An arginine on a strand, close to two phenylalanines, is the most distinctive residue of the site considered here on NimA, a Halobacterium nitroimidazole reductase of the pyridoxamine 5'-phosphate oxidase superfamily. The binder is a three-helix miniprotein of 74 residues. Every structure and every effect on binding reported here rests on computation, not experiment.

Target sequence: MSHTRGVHLDAEERDAFLGAGGTGVVSFADASGPPHSIPVSYGYDDDTESFFFRLAYHADTEKPDPEDAAVSFVVYGETDEGWRSVVAKGDLESTDEDAVSTSALEALRRVDIPLVDVFERAPVETDFEFFRLQPTEFTGRKEAPPDE

Starting binder: QSQYEILFREVSAGYGGAEPEEVLALLRQRLRDLDRELQANRGKDPEYEAYLKAQMNQTQNEIYYTRIVIRSRQ

Predicted starting complex, target first:
């Protein structure tokens, strides 16, 4: 049998898998119980190696405040070359600050945050914010190639 | 000039050069109209559905640019 142990993605392979955007799961720590995991759409900018999220700003009593939250973000999926996964960890930053807004605008022009209805469509009159994740831990894995 | 002022001017040109507050209101109305159209066409034409989603994403970005301009002018 071939080895099924995953191998690490290099940065070029990781960036290609992530593309300009897609879907994944962001998880927030919760000191009193299991972590809060939220399926989200993401944009990815390979120039800055950063993720971007468009989140509706609703006061939901069970959702953590994303501002400055430490998170783990996971993207995974099957490709023509096998399964791949990426894990990124760091702190979410609001992009509303003037200096961050300039950088965010440039990145937002390059990324593609898909609209996915199952992730809960915020009412169109509800404002949203962009959040950036610059990972402090950023790893990818892929299936080992076939033995041949 | 900042890049968000440049982007806002491109958006505003599509609305007769209107001020940011008026542009924001028009963009929010457009987003509502696109969402209504998407809901009405859900599951009927994947290519049109993708087009509507792309238009909604662009409109959301334009709303964001416009909100930043409003905030920066304080």
């Amino acid at each position: 049998m071939s080895h099924t142990r995953g191998v690490h993605l290099d940065a070029e392979e990781r960036d290609a898998f992530l593309g300009a955007g897609g879907t994944g799961v962001v998880s927030f720590a919760d000191a009193s119980g299991p972590p809060h995991s939220i399926p989200v759409s993401y944009g990815y900018d390979d120039d800055t190696e950063s993720f971007f999220f468009r989140l509706a700003y609703h006061a939901d009593t069970e959702k953590p405040d994303p501002e400055d939250a430490a998170v783990s973000f996971v993207v995974y999926g099957e490709t023509d070359e096998g399964w791949r996964s990426v894990v990124a960890k760091g702190d979410l930053e609001s992009t509303d600050e003037d200096a961050v807004s300039t950088s965010a605008l440039e990145a937002l022009r390059r990324v593609d945050i898909p609209l996915v209805d199952v992730f809960e469509r915020a009412p169109v009159e509800t404002d949203f914010e962009f959040f950036r994740l610059q990972p402090t831990e950023f790893t990818g894995r892929k299936e080992a190639p076939p033995d041949e | 000039q900042s890049q968000y002022e440049i982007l806002f001017r491109e958006v505003s040109a599509g609305y007769g050069g209107a001020e940011p507050e008026e542009v924001l209101a028009l963009l929010r109305q457009r987003l509502r109209d696109l969402d209504r159209e998407l809901q009405a066409n859900r599951g009927k034409d994947p290519e049109y559905e993708a087009y509507l989603k792309a238009q909604m994403n662009q409109t959301q970005n334009e709303i964001y640019y416009t909100r930043i301009v409003i905030r920066s002018r304080q």

Initially, binder helix 1 lies against target L105 and R109, helix 2 meets target V124 and D127, and helix 3 runs across target R54, F128 and F130. Each step makes substitutions in the parent, the best binder so far, and is judged against it.

## Step 1: L31M+Q39E+Y64Q+R71M

The prediction flags L31M+Q39E+Y64Q+R71M for a possible loss of affinity. In the parent, L31 rests on target V124, Y64 hydrogen-bonds to target T95 and covers F128 and F130, and R71 pairs with target D96; binder Q39 has no steady partner. The variant cannot be placed reliably, so lost nonpolar cover and charge pairing are only plausible causes. The parent stays.

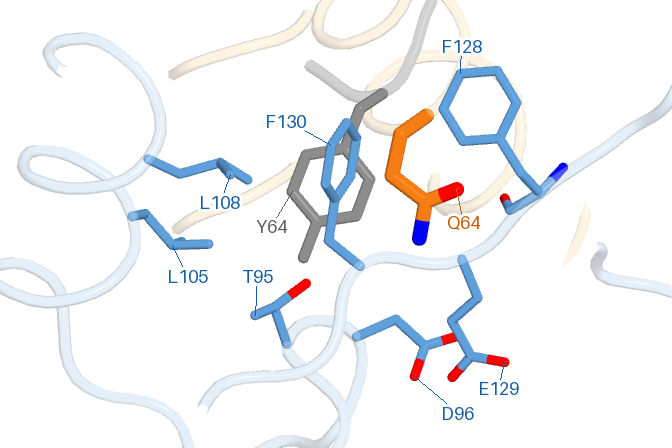
Y64Q, with the old side chain in gray, the new one in orange, and target residues including T95, F128 and F130 in blue. Here and below, any dashes link polar atoms that lie close in one sampled model; the discussion ignores those that don't recur across predictions.

## Step 2: Q3T+Q39E+Y64I

For Q3T+Q39E+Y64I, the computed result is tighter binding. Binder I64 gives up the tyrosine's hydrogen bond but sits against target R54, F128, E129 and F130. Binder T3 settles on target L105, which glutamine only grazed, while binder E39 stays free. Target R54 switches its hydrogen bond from binder Q60 to N61, and binder E10 gains a salt bridge to target R109. A compact hydrophobe may fit the phenylalanine patch better, although no substitution is isolated. This variant becomes the parent.

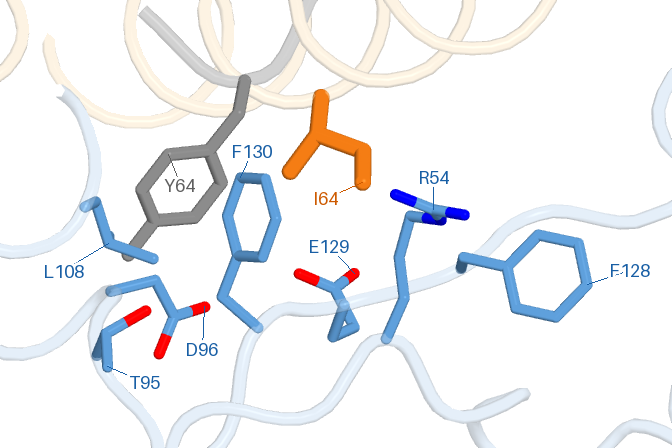
Y64I among target R54, F128, E129 and F130.

## Step 3: T3Q+Y4I+I64Y

The T3Q+Y4I+I64Y variant is predicted to bind less tightly than the parent, which is kept. Binder Y4 had bonded to target T95, whereas I4 retains only the contact with target L105. The restored Y64 takes up target T95 but leaves R54, F128 and E129, and binder position 3 turns from target L105 to E106. The new hydrogen bonds apparently do not repay these losses and that of the salt bridge to target R109.

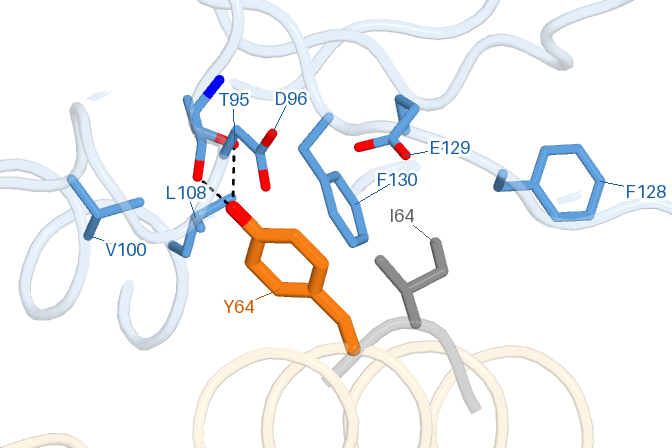
I64Y with target T95, L108, F128 and F130.

## Step 4: L31V+R32I+N61D+I68R

L31V+R32I+N61D+I68R appears detrimental to modelled binding and is set aside. Binder positions 31 and 32 still touch target V124. Binder D61 turns a hydrogen bond with target R54 into a salt bridge, and binder R68 adds bridges to target D96 and E129. Although binder Y4 loses a bond to the target T95 backbone, the contacts do not readily explain the decline.

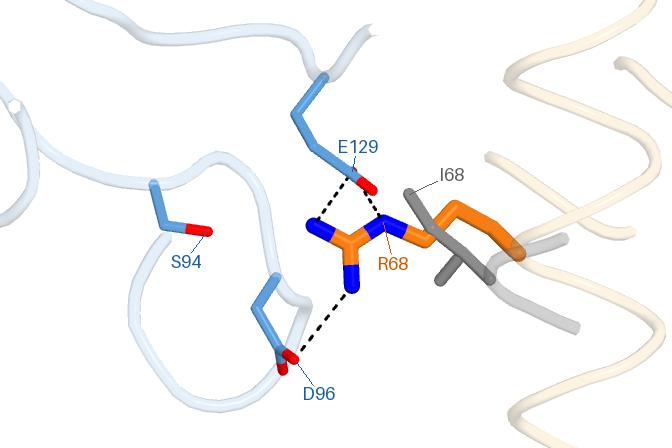
I68R near target S94, D96 and E129.

## Step 5: K53R

K53R is flagged as possibly neutral for predicted affinity. The binder's lysine only brushes target L115 and D117, whereas arginine forms a salt bridge with D117. The cost of desolvating the charges may offset their attraction. The parent is unchanged.

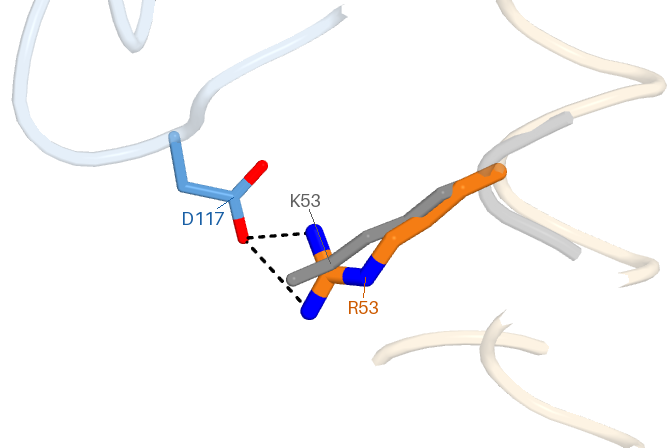
K53R beside target D117.

## Step 6: R28E+D35R+K53R+Y65W

With R28E+D35R+K53R+Y65W, computed binding is far weaker, and the parent stands. Reversing the charge at binder position 28 removes the salt bridge to target D127, and binder R67 also lets go of target D127 and F128. Binder position 35 moves from target V124 to P123, binder W65 keeps the contact with target F130, and binder R53 hardly engages. Repulsion near target D127 is a likely contributor.

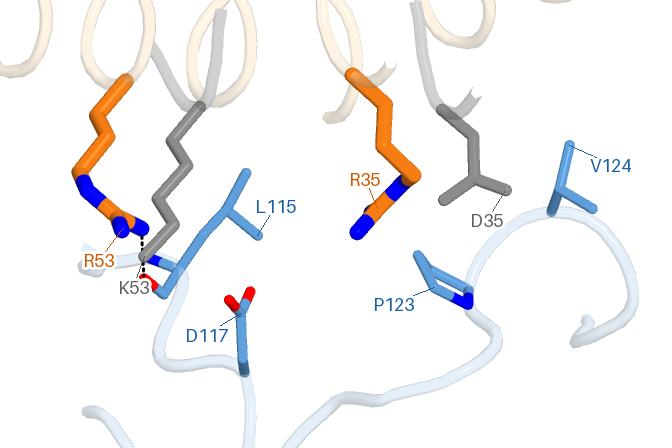
D35R+K53R with target L115, D117, P123 and V124.

## Step 7: L7F+N61Y+R71Y

The L7F+N61Y+R71Y variant is expected to bind far less tightly than the parent and is dropped. Aromatic rings replace the binder's leucine against target R109, its asparagine at target R54 and F130, and its arginine bridging target D96 and E129. No dependable binding mode emerges, so crowding and lost polar pairing remain conjectures.

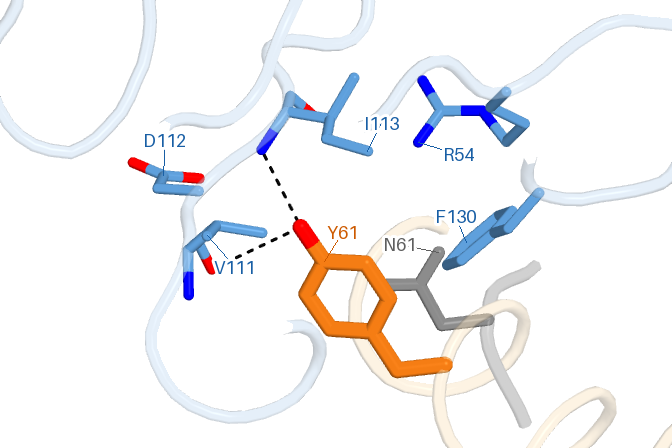
N61Y near target R54, I113 and F130.

## Step 8: E10M+M56G+N61L

E10M+M56G+N61L appears strongly detrimental in the model, which leaves the variant's placement uncertain. Methionine cannot reproduce binder E10's salt bridge to target R109, nor leucine binder N61's hydrogen bond to target R54. Binder M56 only skims target L115, but glycine there could loosen helix 3. The parent is retained.

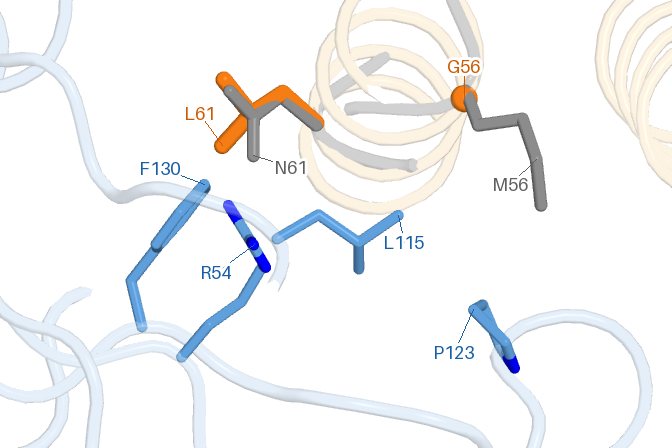
N61L+M56G, laid onto the parent's pose, with target R54, L115, P123 and F130.

## Step 9: S72K

The flag on S72K is for possibly unchanged affinity in the model. The binder's serine has no steady partner, while lysine reaches the backbone of target D96 and pairs with D98. Binder Y4 meanwhile loses its bond to the target T95 backbone, so gains and losses may cancel. The substitution is not kept.

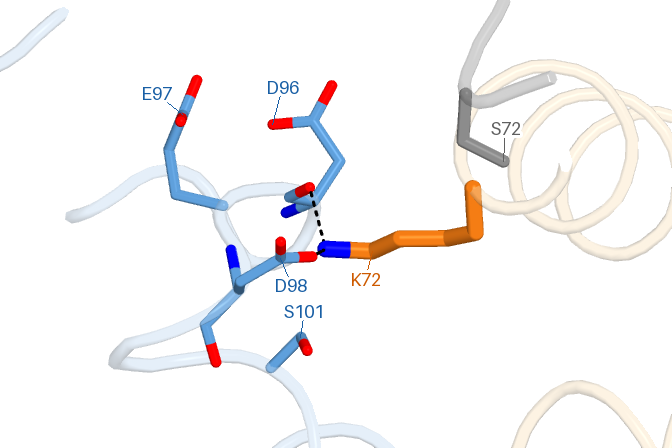
S72K beside target D96, E97 and D98.

## Step 10: E10Y+N61W+Y65W+R71H

For E10Y+N61W+Y65W+R71H, the calculation gives much weaker binding and no trustworthy geometry. The binder loses the charged partners of target R109, D96 and E129, along with the asparagine bonded to target R54. Two tryptophans now occupy positions that both leaned on target F130, perhaps more bulk than fits. The parent remains.

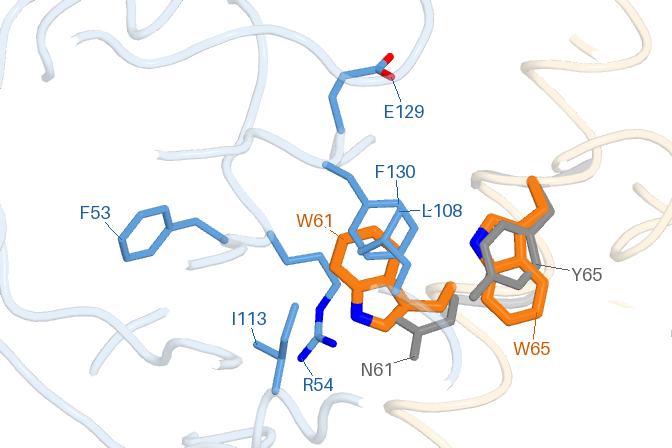
N61W+Y65W, laid onto the parent's pose, near target R54, L108 and F130.

## Step 11: R28K+D35Y+N61Q

The R28K+D35Y+N61Q variant is modelled as binding far less tightly than the parent and is discarded. Binder K28 keeps target D127 and adds F128 and E129, while binder position 35 trades target V124 for F119. However, the whole binder shifts: its Q61 leaves target R54 and F130, and helix 1 loses contacts with target T95, L105 and R109. The new contacts seem to come at the expense of the overall fit.

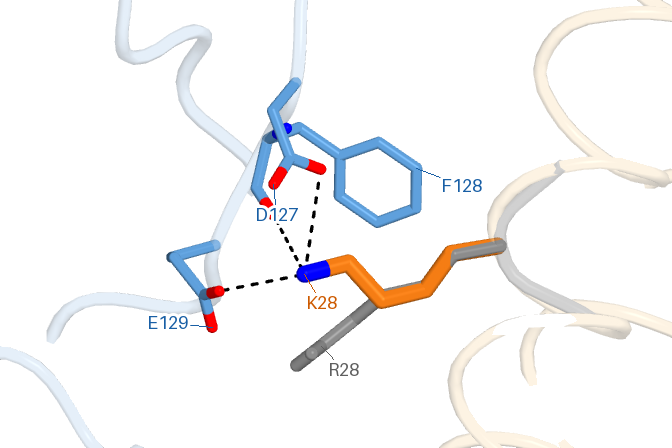
R28K with target D127, F128 and E129, the parent laid onto the new pose.

## Step 12: R32M+N57T+R67H+R71F

R32M+N57T+R67H+R71F appears highly unfavorable to predicted binding and is not carried forward. In the parent, N57 hydrogen-bonds to target R54 and the I113 backbone, while the three arginines engage target V124, D127 to E129, and D96. Threonine may be too short, and the acidic patch loses positive partners, but the variant's position is too uncertain to confirm either explanation.

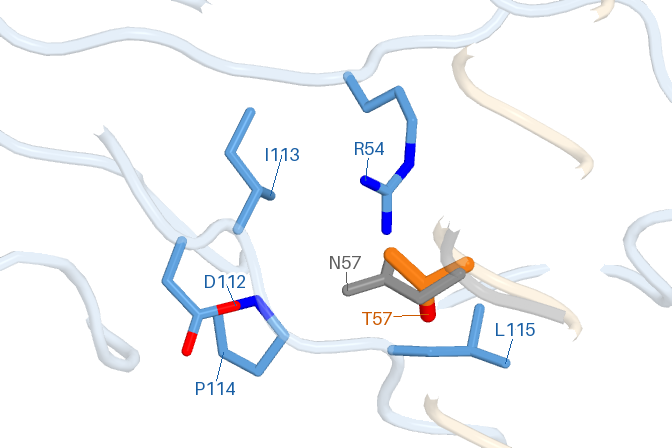
N57T, laid onto the parent's pose, with target R54, I113 and L115.

## Step 13: I68Q

The prediction flags I68Q for a possible gain in affinity. The binder's isoleucine lay against target D96, whereas glutamine merely grazes target E129. Elsewhere, binder Y4 gains contact with target F130 while losing its bond to the T95 backbone, and binder K53 pairs with target D117. A neutral polar side chain may suit this acidic edge better than a hydrophobe, or the benefit may be indirect. The variant becomes the parent.

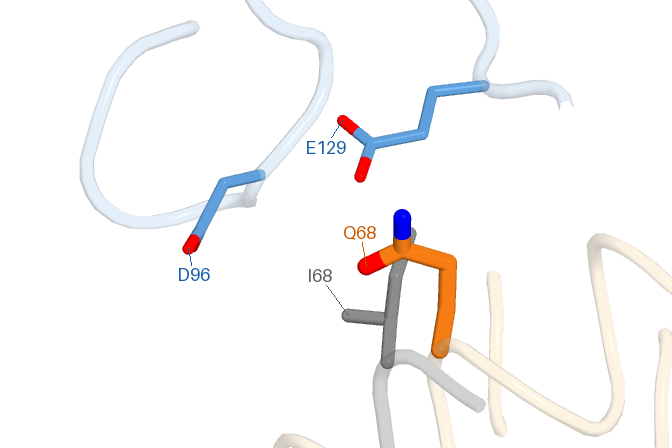
I68Q near target D96 and E129.

## Step 14: Q1P+T3Y+A50R+I64Y

Q1P+T3Y+A50R+I64Y is computed to weaken binding greatly, so the parent stays. Binder positions 1 and 50 make no steady contact before or after. Binder Y3 spreads from target L105 to T102, E106 and R109 but loses a bond to E97. Binder Y64 again abandons target R54, F128 and E129 for T95, and binder Y4 loses its own bond to that threonine, suggesting that these tyrosines compete.

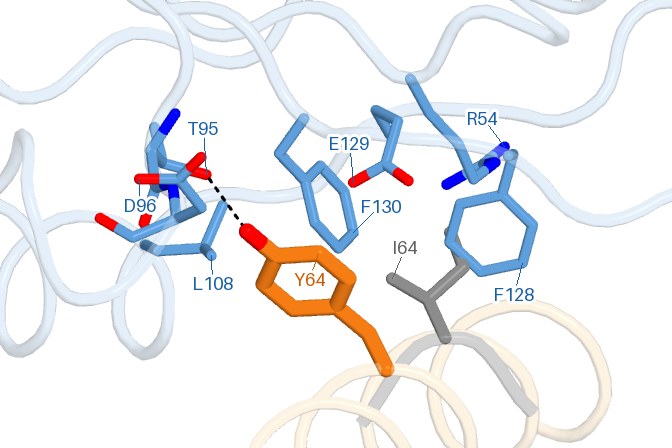
I64Y among target R54, T95, F128 and F130.

## Step 15: R28I+L38G+N57R+R71I

The R28I+L38G+N57R+R71I variant is predicted to hold the target far more loosely than the parent, which is kept. The isoleucines cannot form the parent's salt bridges to target D127, D96 and E129. Binder R57 would put a positive charge where asparagine bonded to target R54, and replacing the peripheral binder L38 with glycine could destabilize helix 2. Without a reliable model of the complex, these remain inferences.

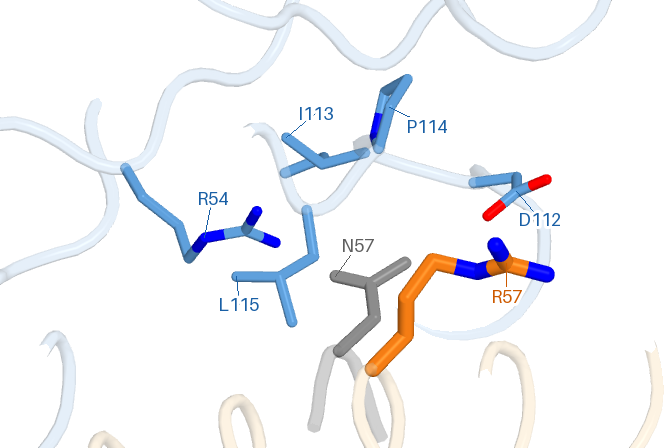
N57R beside target R54, I113 and L115.

## Step 16: K53R+A54R+Q60T+E62Q

K53R+A54R+Q60T+E62Q appears beneficial to computed binding, and all four substitutions enter the parent. Binder position 53 still pairs with target D117, binder position 60 still rests on target F128, and binder positions 54 and 62 remain without steady partners. Salt bridges from binder D35 and E39 to target R121 even disappear. The contacts do not account for the gain, and K53R alone made little difference in an earlier parent.

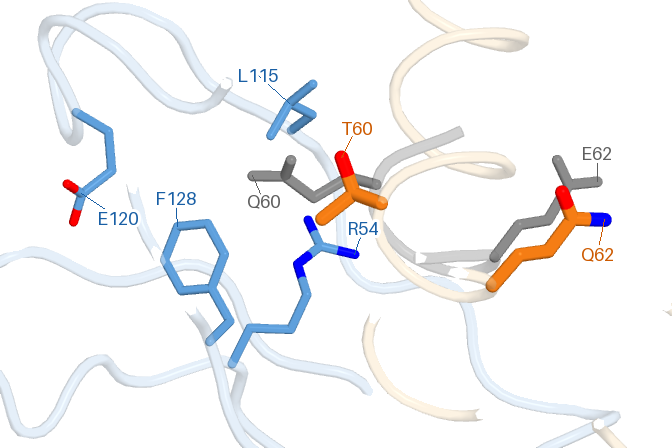
Q60T+E62Q with target R54, L115, E120 and F128.

## Step 17: L7M+L31V+D35W+N61I

L7M+L31V+D35W+N61I is flagged for a possible large loss of predicted affinity and is not adopted. In the parent, L7 lies on target L105 and L108, binder L31 and D35 touch target V124, and binder N61 bonds to target R54. Isoleucine cannot make that bond and tryptophan may crowd the target loop, although the variant has no well-defined placement to show this.

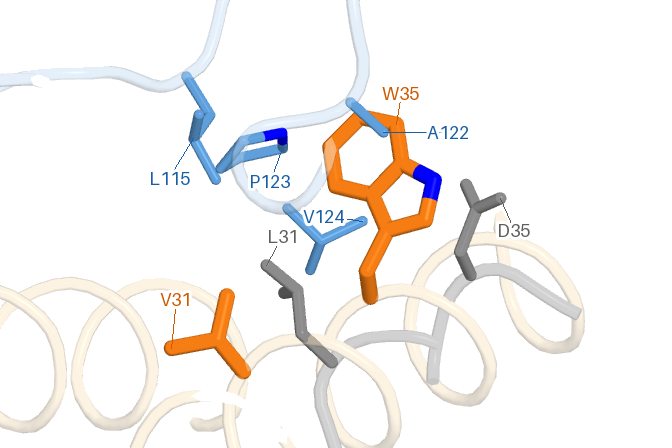
D35W+L31V near target L115, P123 and V124.

## The resulting design

The best design overall comes from step 16. It carries Q3T+Q39E+K53R+A54R+Q60T+E62Q+Y64I+I68Q and is predicted to bind far better than the starting binder, with a confidently modelled interface.

Final binder: QSTYEILFREVSAGYGGAEPEEVLALLRQRLRDLDRELEANRGKDPEYEAYLRRQMNQTTNQIIYTRQVIRSRQ

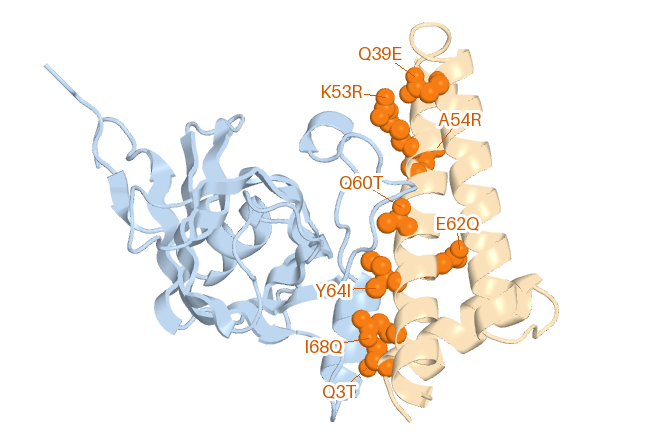
The final complex, with the target in pale blue, the binder in pale orange and side chains that differ from the start as orange spheres.

The predictions favor an interface centered on binder helix 3. Its asparagines at 57 and 61 hydrogen-bond to target R54, while binder T60, I64 and Y65 cover target F128 and F130, with a compact hydrophobe apparently preferable at 64. Every variant replacing either asparagine fares worse, although always alongside other substitutions.

Around this center, the models favor complementary charges: binder arginines at 28 and 67 for target D127, at 71 for target E129, and at 42 and 53 for target D117, with binder E10 facing target R109. Modestly sized side chains at binder positions 3, 6 and 7 pack against target L105, binder Y4 bonds to target T95, and binder L31 and D35 meet target V124. At binder position 68, glutamine is favored over isoleucine, the only gain traced to a single substitution.

The predictions argue against bulky or nonpolar residues at binder position 61, tyrosine at 64, glycine within the helices, and removal of the arginines at 28 and 71, though each warning comes from combined substitutions. They also give little reward for extra peripheral salt bridges, so a new contact should not be mistaken for better predicted binding.